# Editing a minibinder against a Thiomicrospira STAS domain

Our target is a STAS domain-containing protein from Thiomicrospira.

Target sequence: MSSQVTLPENLTIHHINDHFAELKQSILSENENLVFDAGQIDSIDTSGLQMLLALVENLKSREVSFNWQNVNSTLKDNALNIGLVSQLQLQ

Starting minibinder: MSYEETFRLLIRDIRERFGKDAEIEYEEGEILAMIVTVPEKYTEEVEKIARNHAKKYGVKKRDFYLWVVKVPGKGKSTVYVLFVDWDKPSNNQ

A model of the two together, with the target as the first chain:
Amino acid sequence: MSSQVTLPENLTIHHINDHFAELKQSILSENENLVFDAGQIDSIDTSGLQMLLALVENLKSREVSFNWQNVNSTLKDNALNIGLVSQLQLQ
Amino acid sequence: MSYEETFRLLIRDIRERFGKDAEIEYEEGEILAMIVTVPEKYTEEVEKIARNHAKKYGVKKRDFYLWVVKVPGKGKSTVYVLFVDWDKPSNNQ
Repeated sequence: MSSQVTLPENLTIHHINDHFAELKQSILSENENLVFDAGQIDSIDTSGLQMLLALVENLKSREVSFNWQNVNSTLKDNALNIGLVSQLQLQ
Repeated sequence: MSYEETFRLLIRDIRERFGKDAEIEYEEGEILAMIVTVPEKYTEEVEKIARNHAKKYGVKKRDFYLWVVKVPGKGKSTVYVLFVDWDKPSNNQ
């Protein structure tokens, strides 16, 4: 069964720590499958994308599979702009 | 040395080396994140300083993240650095 992690609205440097303790705990509690729900993301910068990469790299290192739901243009366009679409698995 | 102390030392050392040429924005918390904007000619040096600090002071490879974005038409680069201590328990209170 997949667990779902809902990403917060604001993933920019001055807000990156607002929810990270919860995200970290959610990531570390999953051993099989995780689904990122990106539908709430309203603002993201390169620091936020790098935080997402850190989450994804942790899952990969523990061989936990993941996928994305509700990917919006805010996330996808910003990931495209800095070349992270493939690393984040935003196909 | 803690990740927080290493992070603060990195900020100090970048400021001392580059002065006004480095614009730094940062946040401290569960993620230690900084954005360093410098003239493009200094990009590799900033990268090297950040990687050497992480290595010297024991920030694990899997806890260190660095990304460079060139600013087209402005002759500057932005270096993003994150430390995340994955082994440290989170404080949720």

Every structure and outcome here is a computational prediction, judged where the two proteins meet, and none is a measurement.

## Round 1

We begin by changing the binder's glutamate 25 to alanine, glutamate 30 to alanine and serine 90 to aspartate. Predicted binding is weaker, so the starting design remains our incumbent.

Ala25 gives up contact with the target's Ile13 and a hydrogen bond to its His14. Ala30 keeps a backbone hydrogen bond to target Asn17 but cannot form the salt bridge with Lys24. The new Asp90 pairs with that lysine instead, apparently without covering the losses.

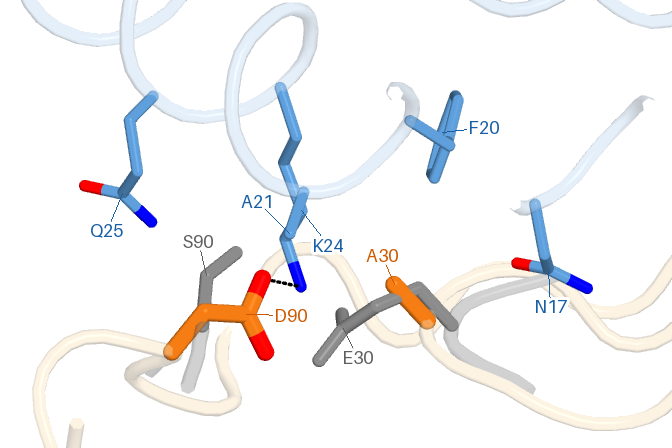
Glutamate 30 to alanine and serine 90 to aspartate near target Asn17, Phe20 and Lys24, with old side chains gray, new ones orange and target residues blue. Dashes in these pictures mark polar contacts in a single prediction; the description keeps to bonds found in a majority of the models.

## Round 2

Next we take glutamate 27 to aspartate and valine 69 to tyrosine. The result is far weaker predicted binding.

Aspartate keeps the charge but is a carbon shorter, and it no longer reaches target His14. The binder's Glu25 loses that histidine too. Tyr69 rests against target Ile82 and Gly83, more contact than valine made, so either losing His14 or accommodating the bulky ring could be the cost.

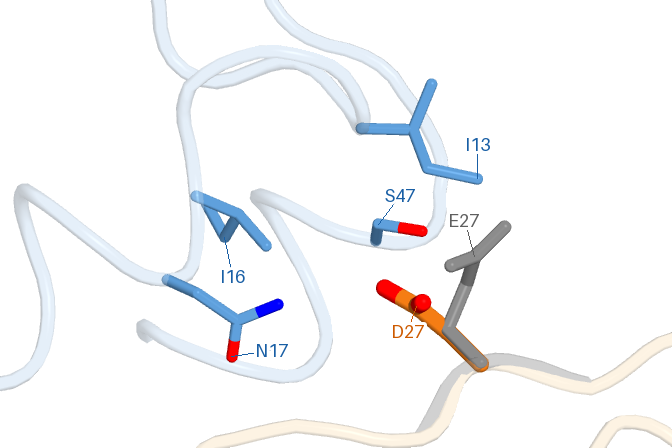
Glutamate 27 to aspartate near target Ile13, Ile16 and Asn17, with the old binder laid onto the new pose.

## Round 3

Now glutamate 25 goes to asparagine, glutamate 30 to glycine and leucine 82 to alanine. Predicted binding weakens.

Asn25 has no lasting hold on target Ile13 or His14. Gly30 retains the backbone bond to target Asn17, but without a side chain it loses Phe20, Ala21 and Lys24. Ala82 still touches target Gln50, which makes the missing glutamates the likelier explanation.

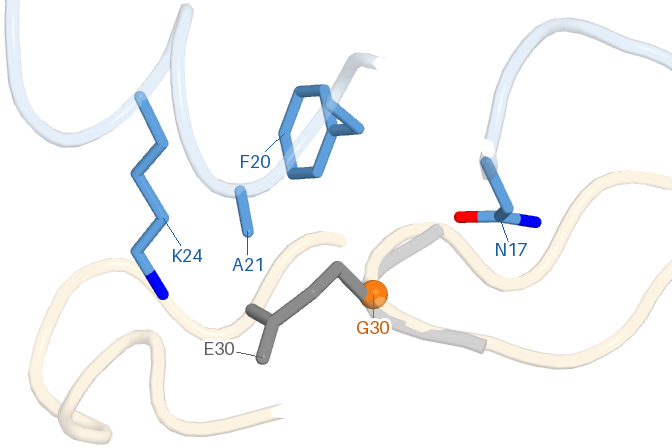
Glutamate 30 to glycine beside target Asn17, Phe20, Ala21 and Lys24.

## Round 4

What about alanine 33 to proline, with leucine 82 to threonine? Predicted binding is about the same, and we keep the incumbent.

The proline ring extends the contact from target Ile13 to Ile16 and Ser47. Threonine's hydroxyl forms a hydrogen bond with target Gln50, replacing leucine's packing, and the binder's Tyr65 also stops leaning on that glutamine. The gains and losses may simply cancel.

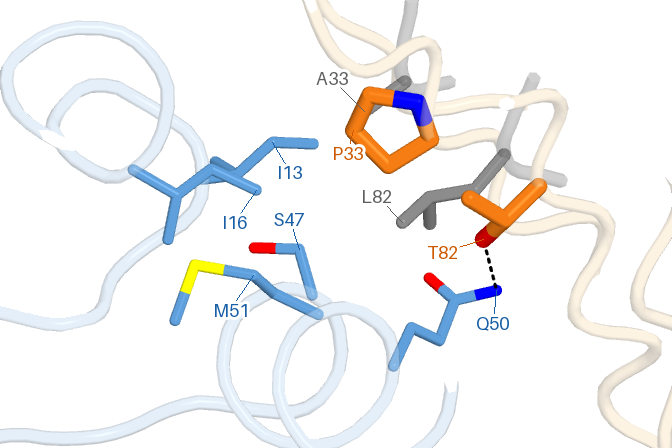
Alanine 33 to proline and leucine 82 to threonine among target Ile13, Ile16, Ser47 and Gln50.

## Round 5

We try alanine 33 to serine and tyrosine 80 to phenylalanine. Together they weaken predicted binding.

Polar Ser33 loses the nonpolar contact that alanine made with target Ile13. Phe80, lacking tyrosine's hydroxyl, stays on target Thr46 but leaves Ser47. The binder's Tyr65 also lets go of target Gln50, so several small losses may be adding up.

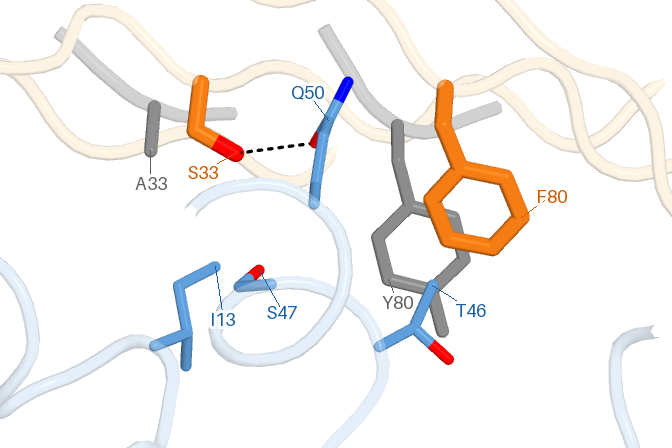
Tyrosine 80 to phenylalanine and alanine 33 to serine, with target Ile13, Thr46, Ser47 and Gln50.

## Round 6

Here we change glutamate 28 to leucine and tryptophan 67 to glutamine. Predicted binding is stronger, and both edits pass into a new incumbent.

Tryptophan lay against target Ile82 and Leu84. The slimmer glutamine touches target Thr46 and Ile82, and its amide hydrogen bonds to the backbone of that isoleucine. Position 28 only grazes target Asn17 before and after. The contacts point toward Gln67, though we cannot separate the two edits.

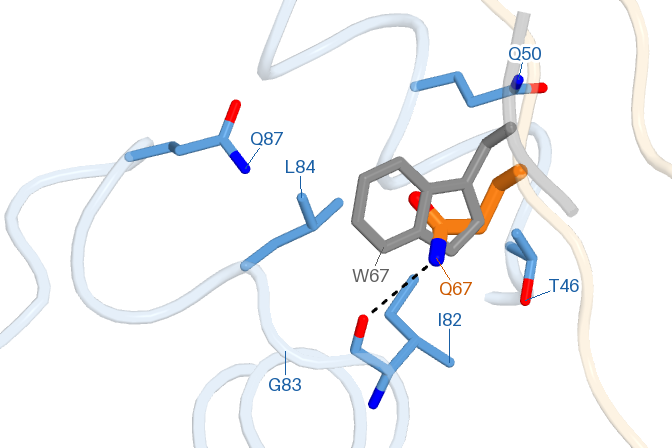
Tryptophan 67 to glutamine near target Thr46, Gln50, Ile82 and Leu84.

## Round 7

On that background, tyrosine 65 goes to leucine, valine 69 to glutamate and leucine 82 to methionine. We get stronger predicted binding and carry all three forward.

Leu65 trades a backbone hydrogen bond with target Gln50 and contact with Ala54 for packing against Gln50 and Leu53. Glu69 stays against target Ile82 while adding a hydrogen bond to Thr46, which valine's side chain cannot do. Long, flexible Met82 spreads beyond target Gln50 to Ser47 and Met51. Any of these could contribute.

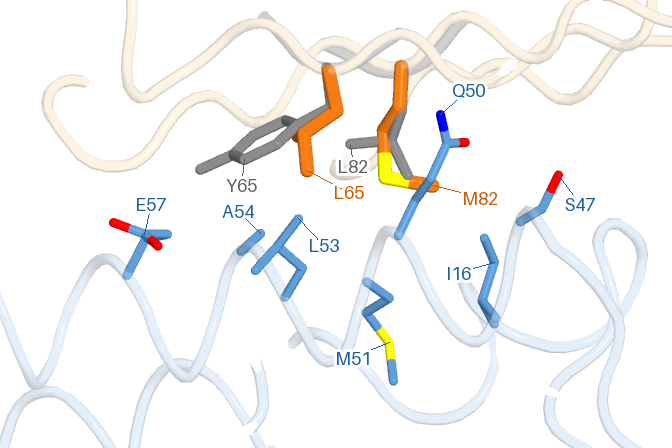
Tyrosine 65 to leucine and leucine 82 to methionine, with target Ser47, Gln50, Met51 and Leu53.

## Round 8

Consider glutamate 25 to glutamine and glutamate 30 to lysine. Predicted binding comes out far weaker than the incumbent's.

Glutamine has nearly glutamate's shape, yet the hydrogen bond to target His14 disappears, suggesting that the charge matters. Lys30 keeps its backbone bond to target Asn17 but loses Ala21 and the salt bridge with Lys24, which its positive charge may now repel.

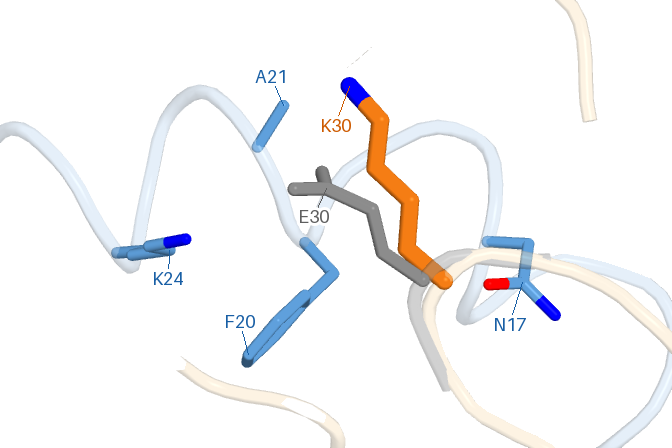
Glutamate 30 to lysine beside target Asn17, Phe20, Ala21 and Lys24.

## Round 9

This round combines glutamate 27 to glutamine, glutamate 30 to aspartate and glutamine 67 to arginine. Predicted binding is weaker.

Gln27 loses target His14. Asp30, though still negative, makes no salt bridge with target Lys24, so reach seems to matter along with charge. Arg67 exchanges contact with target Thr46 for packing on Ile82 and a hydrogen bond to its backbone, which does not rescue the combination.

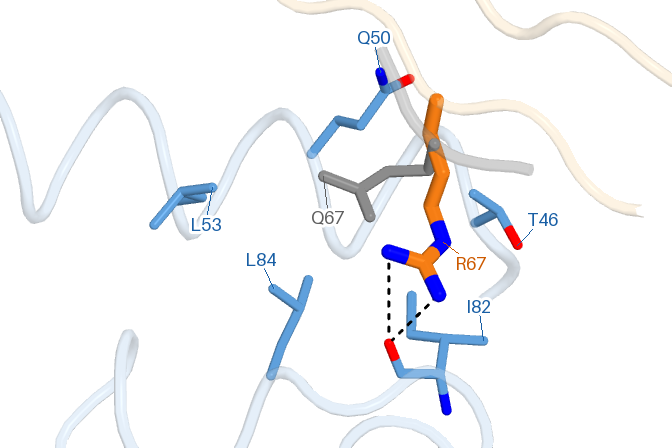
Glutamine 67 to arginine near target Thr46, Gln50 and Ile82.

## Round 10

We change isoleucine 31 to threonine, methionine 82 to phenylalanine and aspartate 85 to glutamate. The trio gives weaker predicted binding.

Thr31 gains a hydrogen bond to target Asn17 but withdraws from Ile16 and Met51, plausibly a poor trade on a hydrophobic patch. Phe82 picks up target Ile16 and drops Ser47. Glu85 keeps the same backbone bond to target Lys24, while the binder's Glu30 loses its salt bridge there.

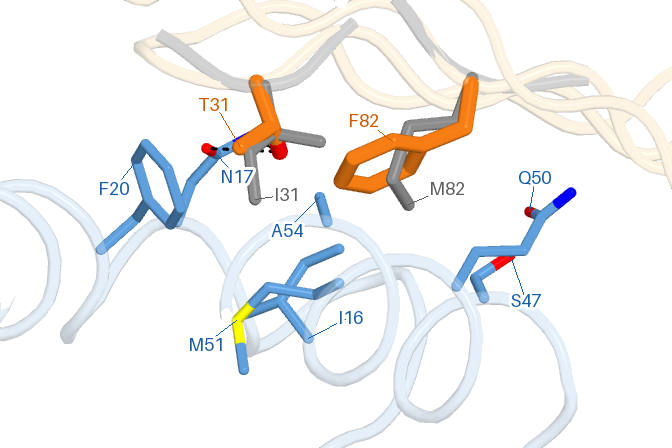
Methionine 82 to phenylalanine and isoleucine 31 to threonine among target Ile16, Asn17, Phe20 and Met51.

## Round 11

Now take glutamate 69 to alanine and methionine 82 to aspartate. Predicted binding weakens sharply.

Alanine is too short to maintain contact with target Thr46 and Ile82. Asp82 hydrogen bonds to target Gln50 but leaves Ser47 and Met51. Putting a charge where methionine lay probably carries its own cost, because a carboxylate is reluctant to shed its water.

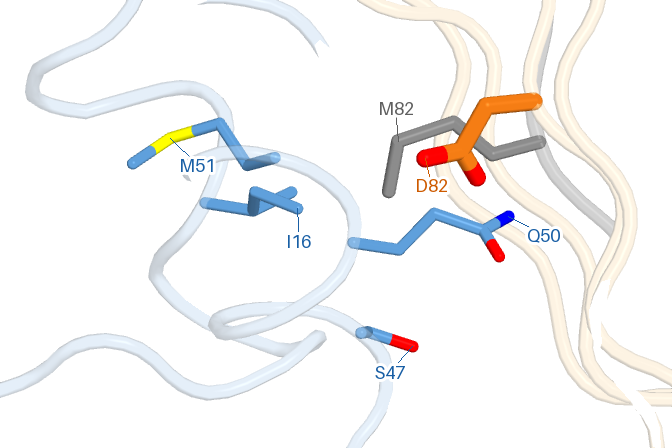
Methionine 82 to aspartate, with target Ile16, Ser47, Gln50 and Met51.

## Round 12

The edits here are alanine 33 to leucine, leucine 65 to isoleucine and valine 81 to isoleucine. They leave predicted binding weaker.

Leu33 adds target Ser47, Ile65 adds target Ala54 and a backbone bond with Gln50, and position 81 hardly participates. Elsewhere, the binder's Glu27, Gln67 and Met82 lose packing against target His14, Thr46 and Ser47, respectively. The new shapes may unsettle their neighbors, but the contacts give no clear answer.

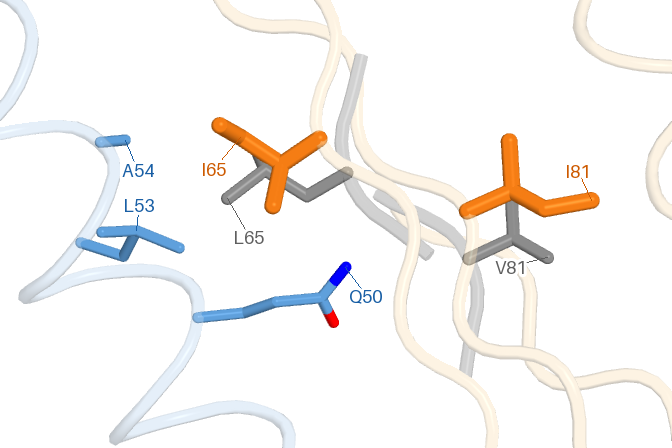
Leucine 65 to isoleucine and valine 81 to isoleucine near target Gln50, Leu53 and Ala54.

## Round 13

Next come tyrosine 26 to phenylalanine, glutamate 69 to lysine and methionine 82 to glutamate. Against the incumbent, predicted binding is weaker.

Position 26 stays on the fringe with either ring. Lys69 loses the hydrogen bond to target Thr46 and only brushes Ile82. Glu82 hydrogen bonds to target Gln50 but, like aspartate, loses Met51. As in round 11, the effects of positions 69 and 82 are entangled.

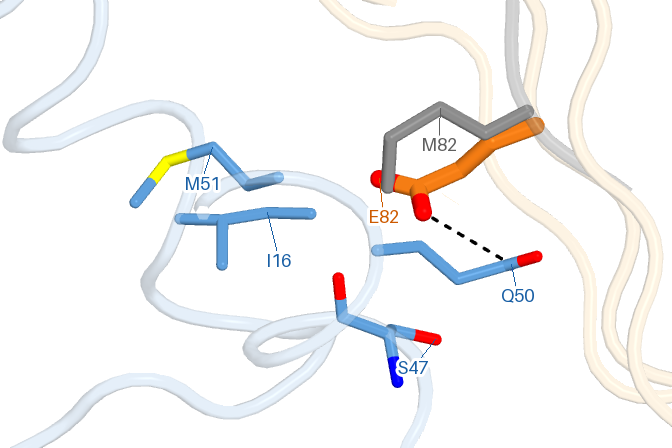
Methionine 82 to glutamate, with target Ile16, Ser47, Gln50 and Met51.

## Round 14

We combine glutamate 27 to aspartate, leucine 65 to isoleucine and valine 81 to isoleucine. Weaker predicted binding follows.

Asp27 bonds to target Asn17 and abandons Ile13 and His14, again suggesting that the shorter acid is a poor substitute. Ile65 loses target Leu53, and Ile81 makes no lasting contact. The salt bridge from binder Glu30 to target Lys24 also goes.

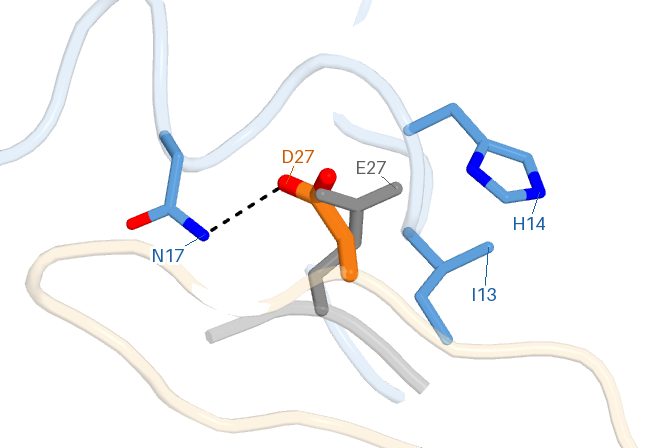
Glutamate 27 to aspartate beside target Ile13, His14 and Asn17.

## Round 15

What happens with isoleucine 31 to leucine and glutamate 69 to serine? Predicted binding is much weaker.

Leu31 keeps the partners isoleucine had, whereas the short Ser69 loses target Thr46 and Ile82. The binder's Ala33, Gln67 and Met82 shed some packing as well. Losing Glu69 looks like the main cause, although leucine's different branching could matter too.

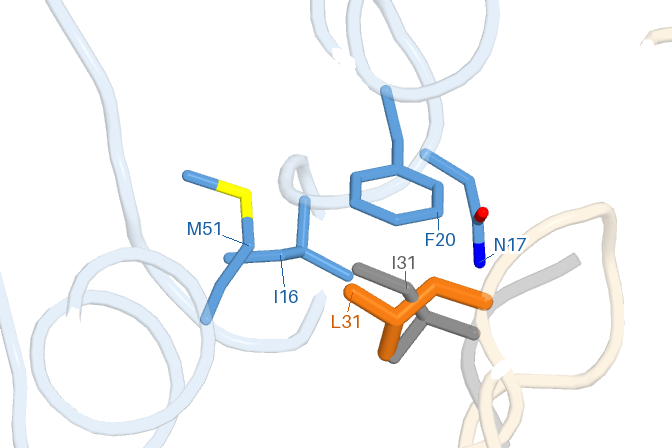
Isoleucine 31 to leucine among target Ile16, Asn17, Phe20 and Met51.

## Round 16

Now leucine 32 goes to asparagine and isoleucine 35 to alanine. Predicted binding strengthens, and this design becomes the incumbent.

The contacts do not readily explain why. Position 32 has no lasting target contact in either form, and Ala35 largely withdraws from target Ile13. The binder's Glu69 gains a hydrogen bond to target Asn81, while its Ile31 and Gln67 lose some packing. Perhaps the sheet settles a little differently.

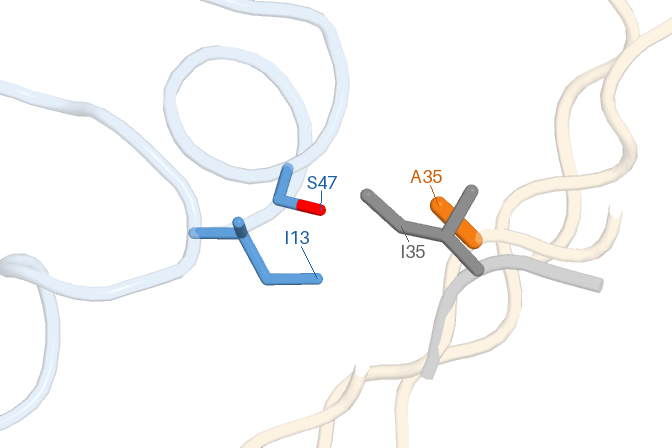
Isoleucine 35 to alanine near target Ile13 and Ser47.

## Round 17

We try glutamate 25 to threonine, glycine 29 to leucine and tryptophan 86 to aspartate. This makes predicted binding far weaker.

The binder now sits in a different pose. Trp86 had covered the target's Phe20, Lys24, Ile27, Leu28, Ala54, Leu55 and Asn58, a largely hydrophobic surface, whereas Asp86 just hydrogen bonds to target Gln87. Losing that anchor is a likely cause. But Thr25 also loses target His14, and replacing Gly29 may strain the binder's loop.

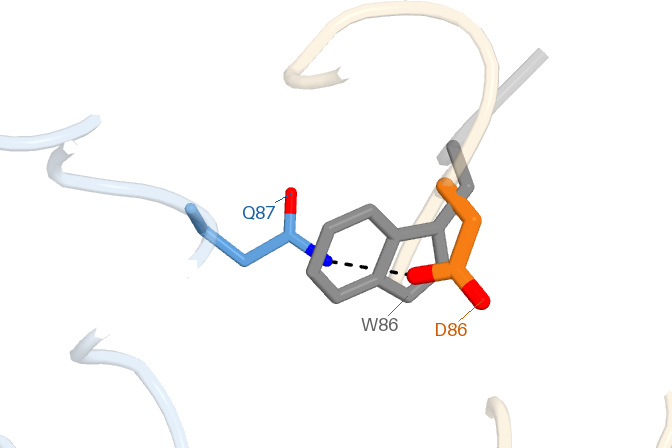
Tryptophan 86 to aspartate with target Gln87, the old binder laid onto the new pose.

## Round 18

Here we take tyrosine 80 to serine and methionine 82 to isoleucine. Predicted binding is essentially unchanged, so the incumbent stays.

Ser80 preserves both the contact with target Thr46 and the backbone bond with Gln50, so the aromatic ring seems dispensable. At position 82, isoleucine touches only target Gln50, but the binder's Ile31 regains target Met51, possibly compensating.

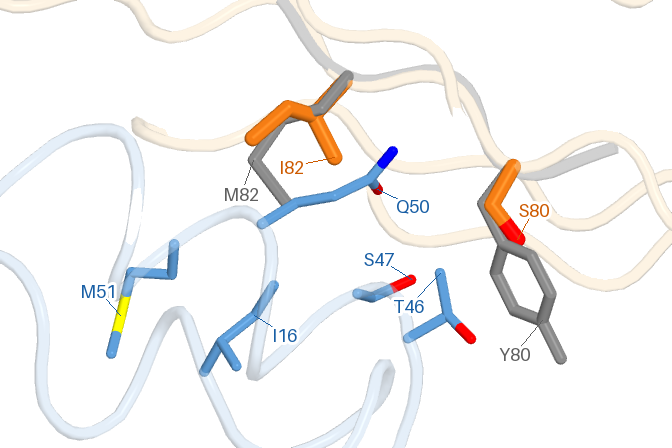
Methionine 82 to isoleucine and tyrosine 80 to serine, with target Thr46, Ser47, Gln50 and Met51.

## Round 19

We change alanine 35 to methionine and leucine 65 to phenylalanine. Predicted binding holds about level, and neither edit is kept.

Met35 restores packing against target Ile13, while Phe65 adds target Ala54 to Gln50 and Leu53. There seems to be room for larger nonpolar groups here, but the extra contact brings no evident benefit.

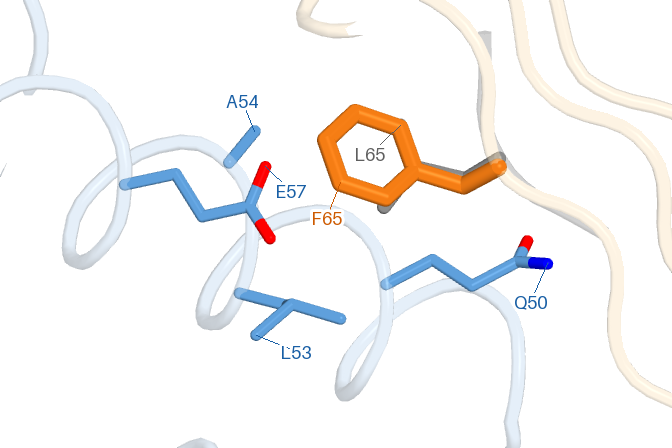
Leucine 65 to phenylalanine near target Gln50, Leu53, Ala54 and Glu57.

## What this target wants

The best design is the incumbent from round 16, with far stronger predicted binding than the start. It carries Leu28 and Gln67 from round 6, Leu65, Glu69 and Met82 from round 7, and Asn32 and Ala35 from round 16.

Final design: MSYEETFRLLIRDIRERFGKDAEIEYELGEINAMAVTVPEKYTEEVEKIARNHAKKYGVKKRDFLLQVEKVPGKGKSTVYVMFVDWDKPSNNQ

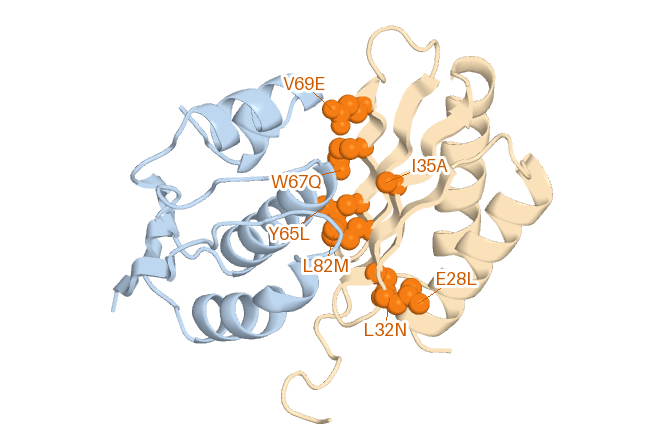
The final complex, with the target pale blue, the binder pale orange and side chains that differ from the start as orange spheres.

Because the edits always came in groups, our lessons about single positions are inferences. The predictions favor a binder that lays a sheet and its loops across the target's helices, with nonpolar side chains in the middle. Binder Ile31 covers target Ile16 and Phe20, Leu65 meets target Gln50 and Leu53, and Met82 reaches target Met51. The large ring of binder Trp86 spans the patch around target Phe20, Leu28 and Leu55.

Around that center, the predictions favor glutamates: at binder positions 25 and 27 for target His14, at 30 for target Lys24, and at 69 for target Thr46 and Asn81. Every design that replaces one of these has weaker predicted binding. Binder Gln67 adds a neutral hydrogen-bonding partner for target Gln50, while binder positions 35, 65 and 80 allow some latitude in size.

What the predictions suggest avoiding is shortening those glutamates, removing or reversing their charge, putting an acid at binder position 82 or 86, or giving up hydrophobic packing at 31 or 33 for a small polar side chain.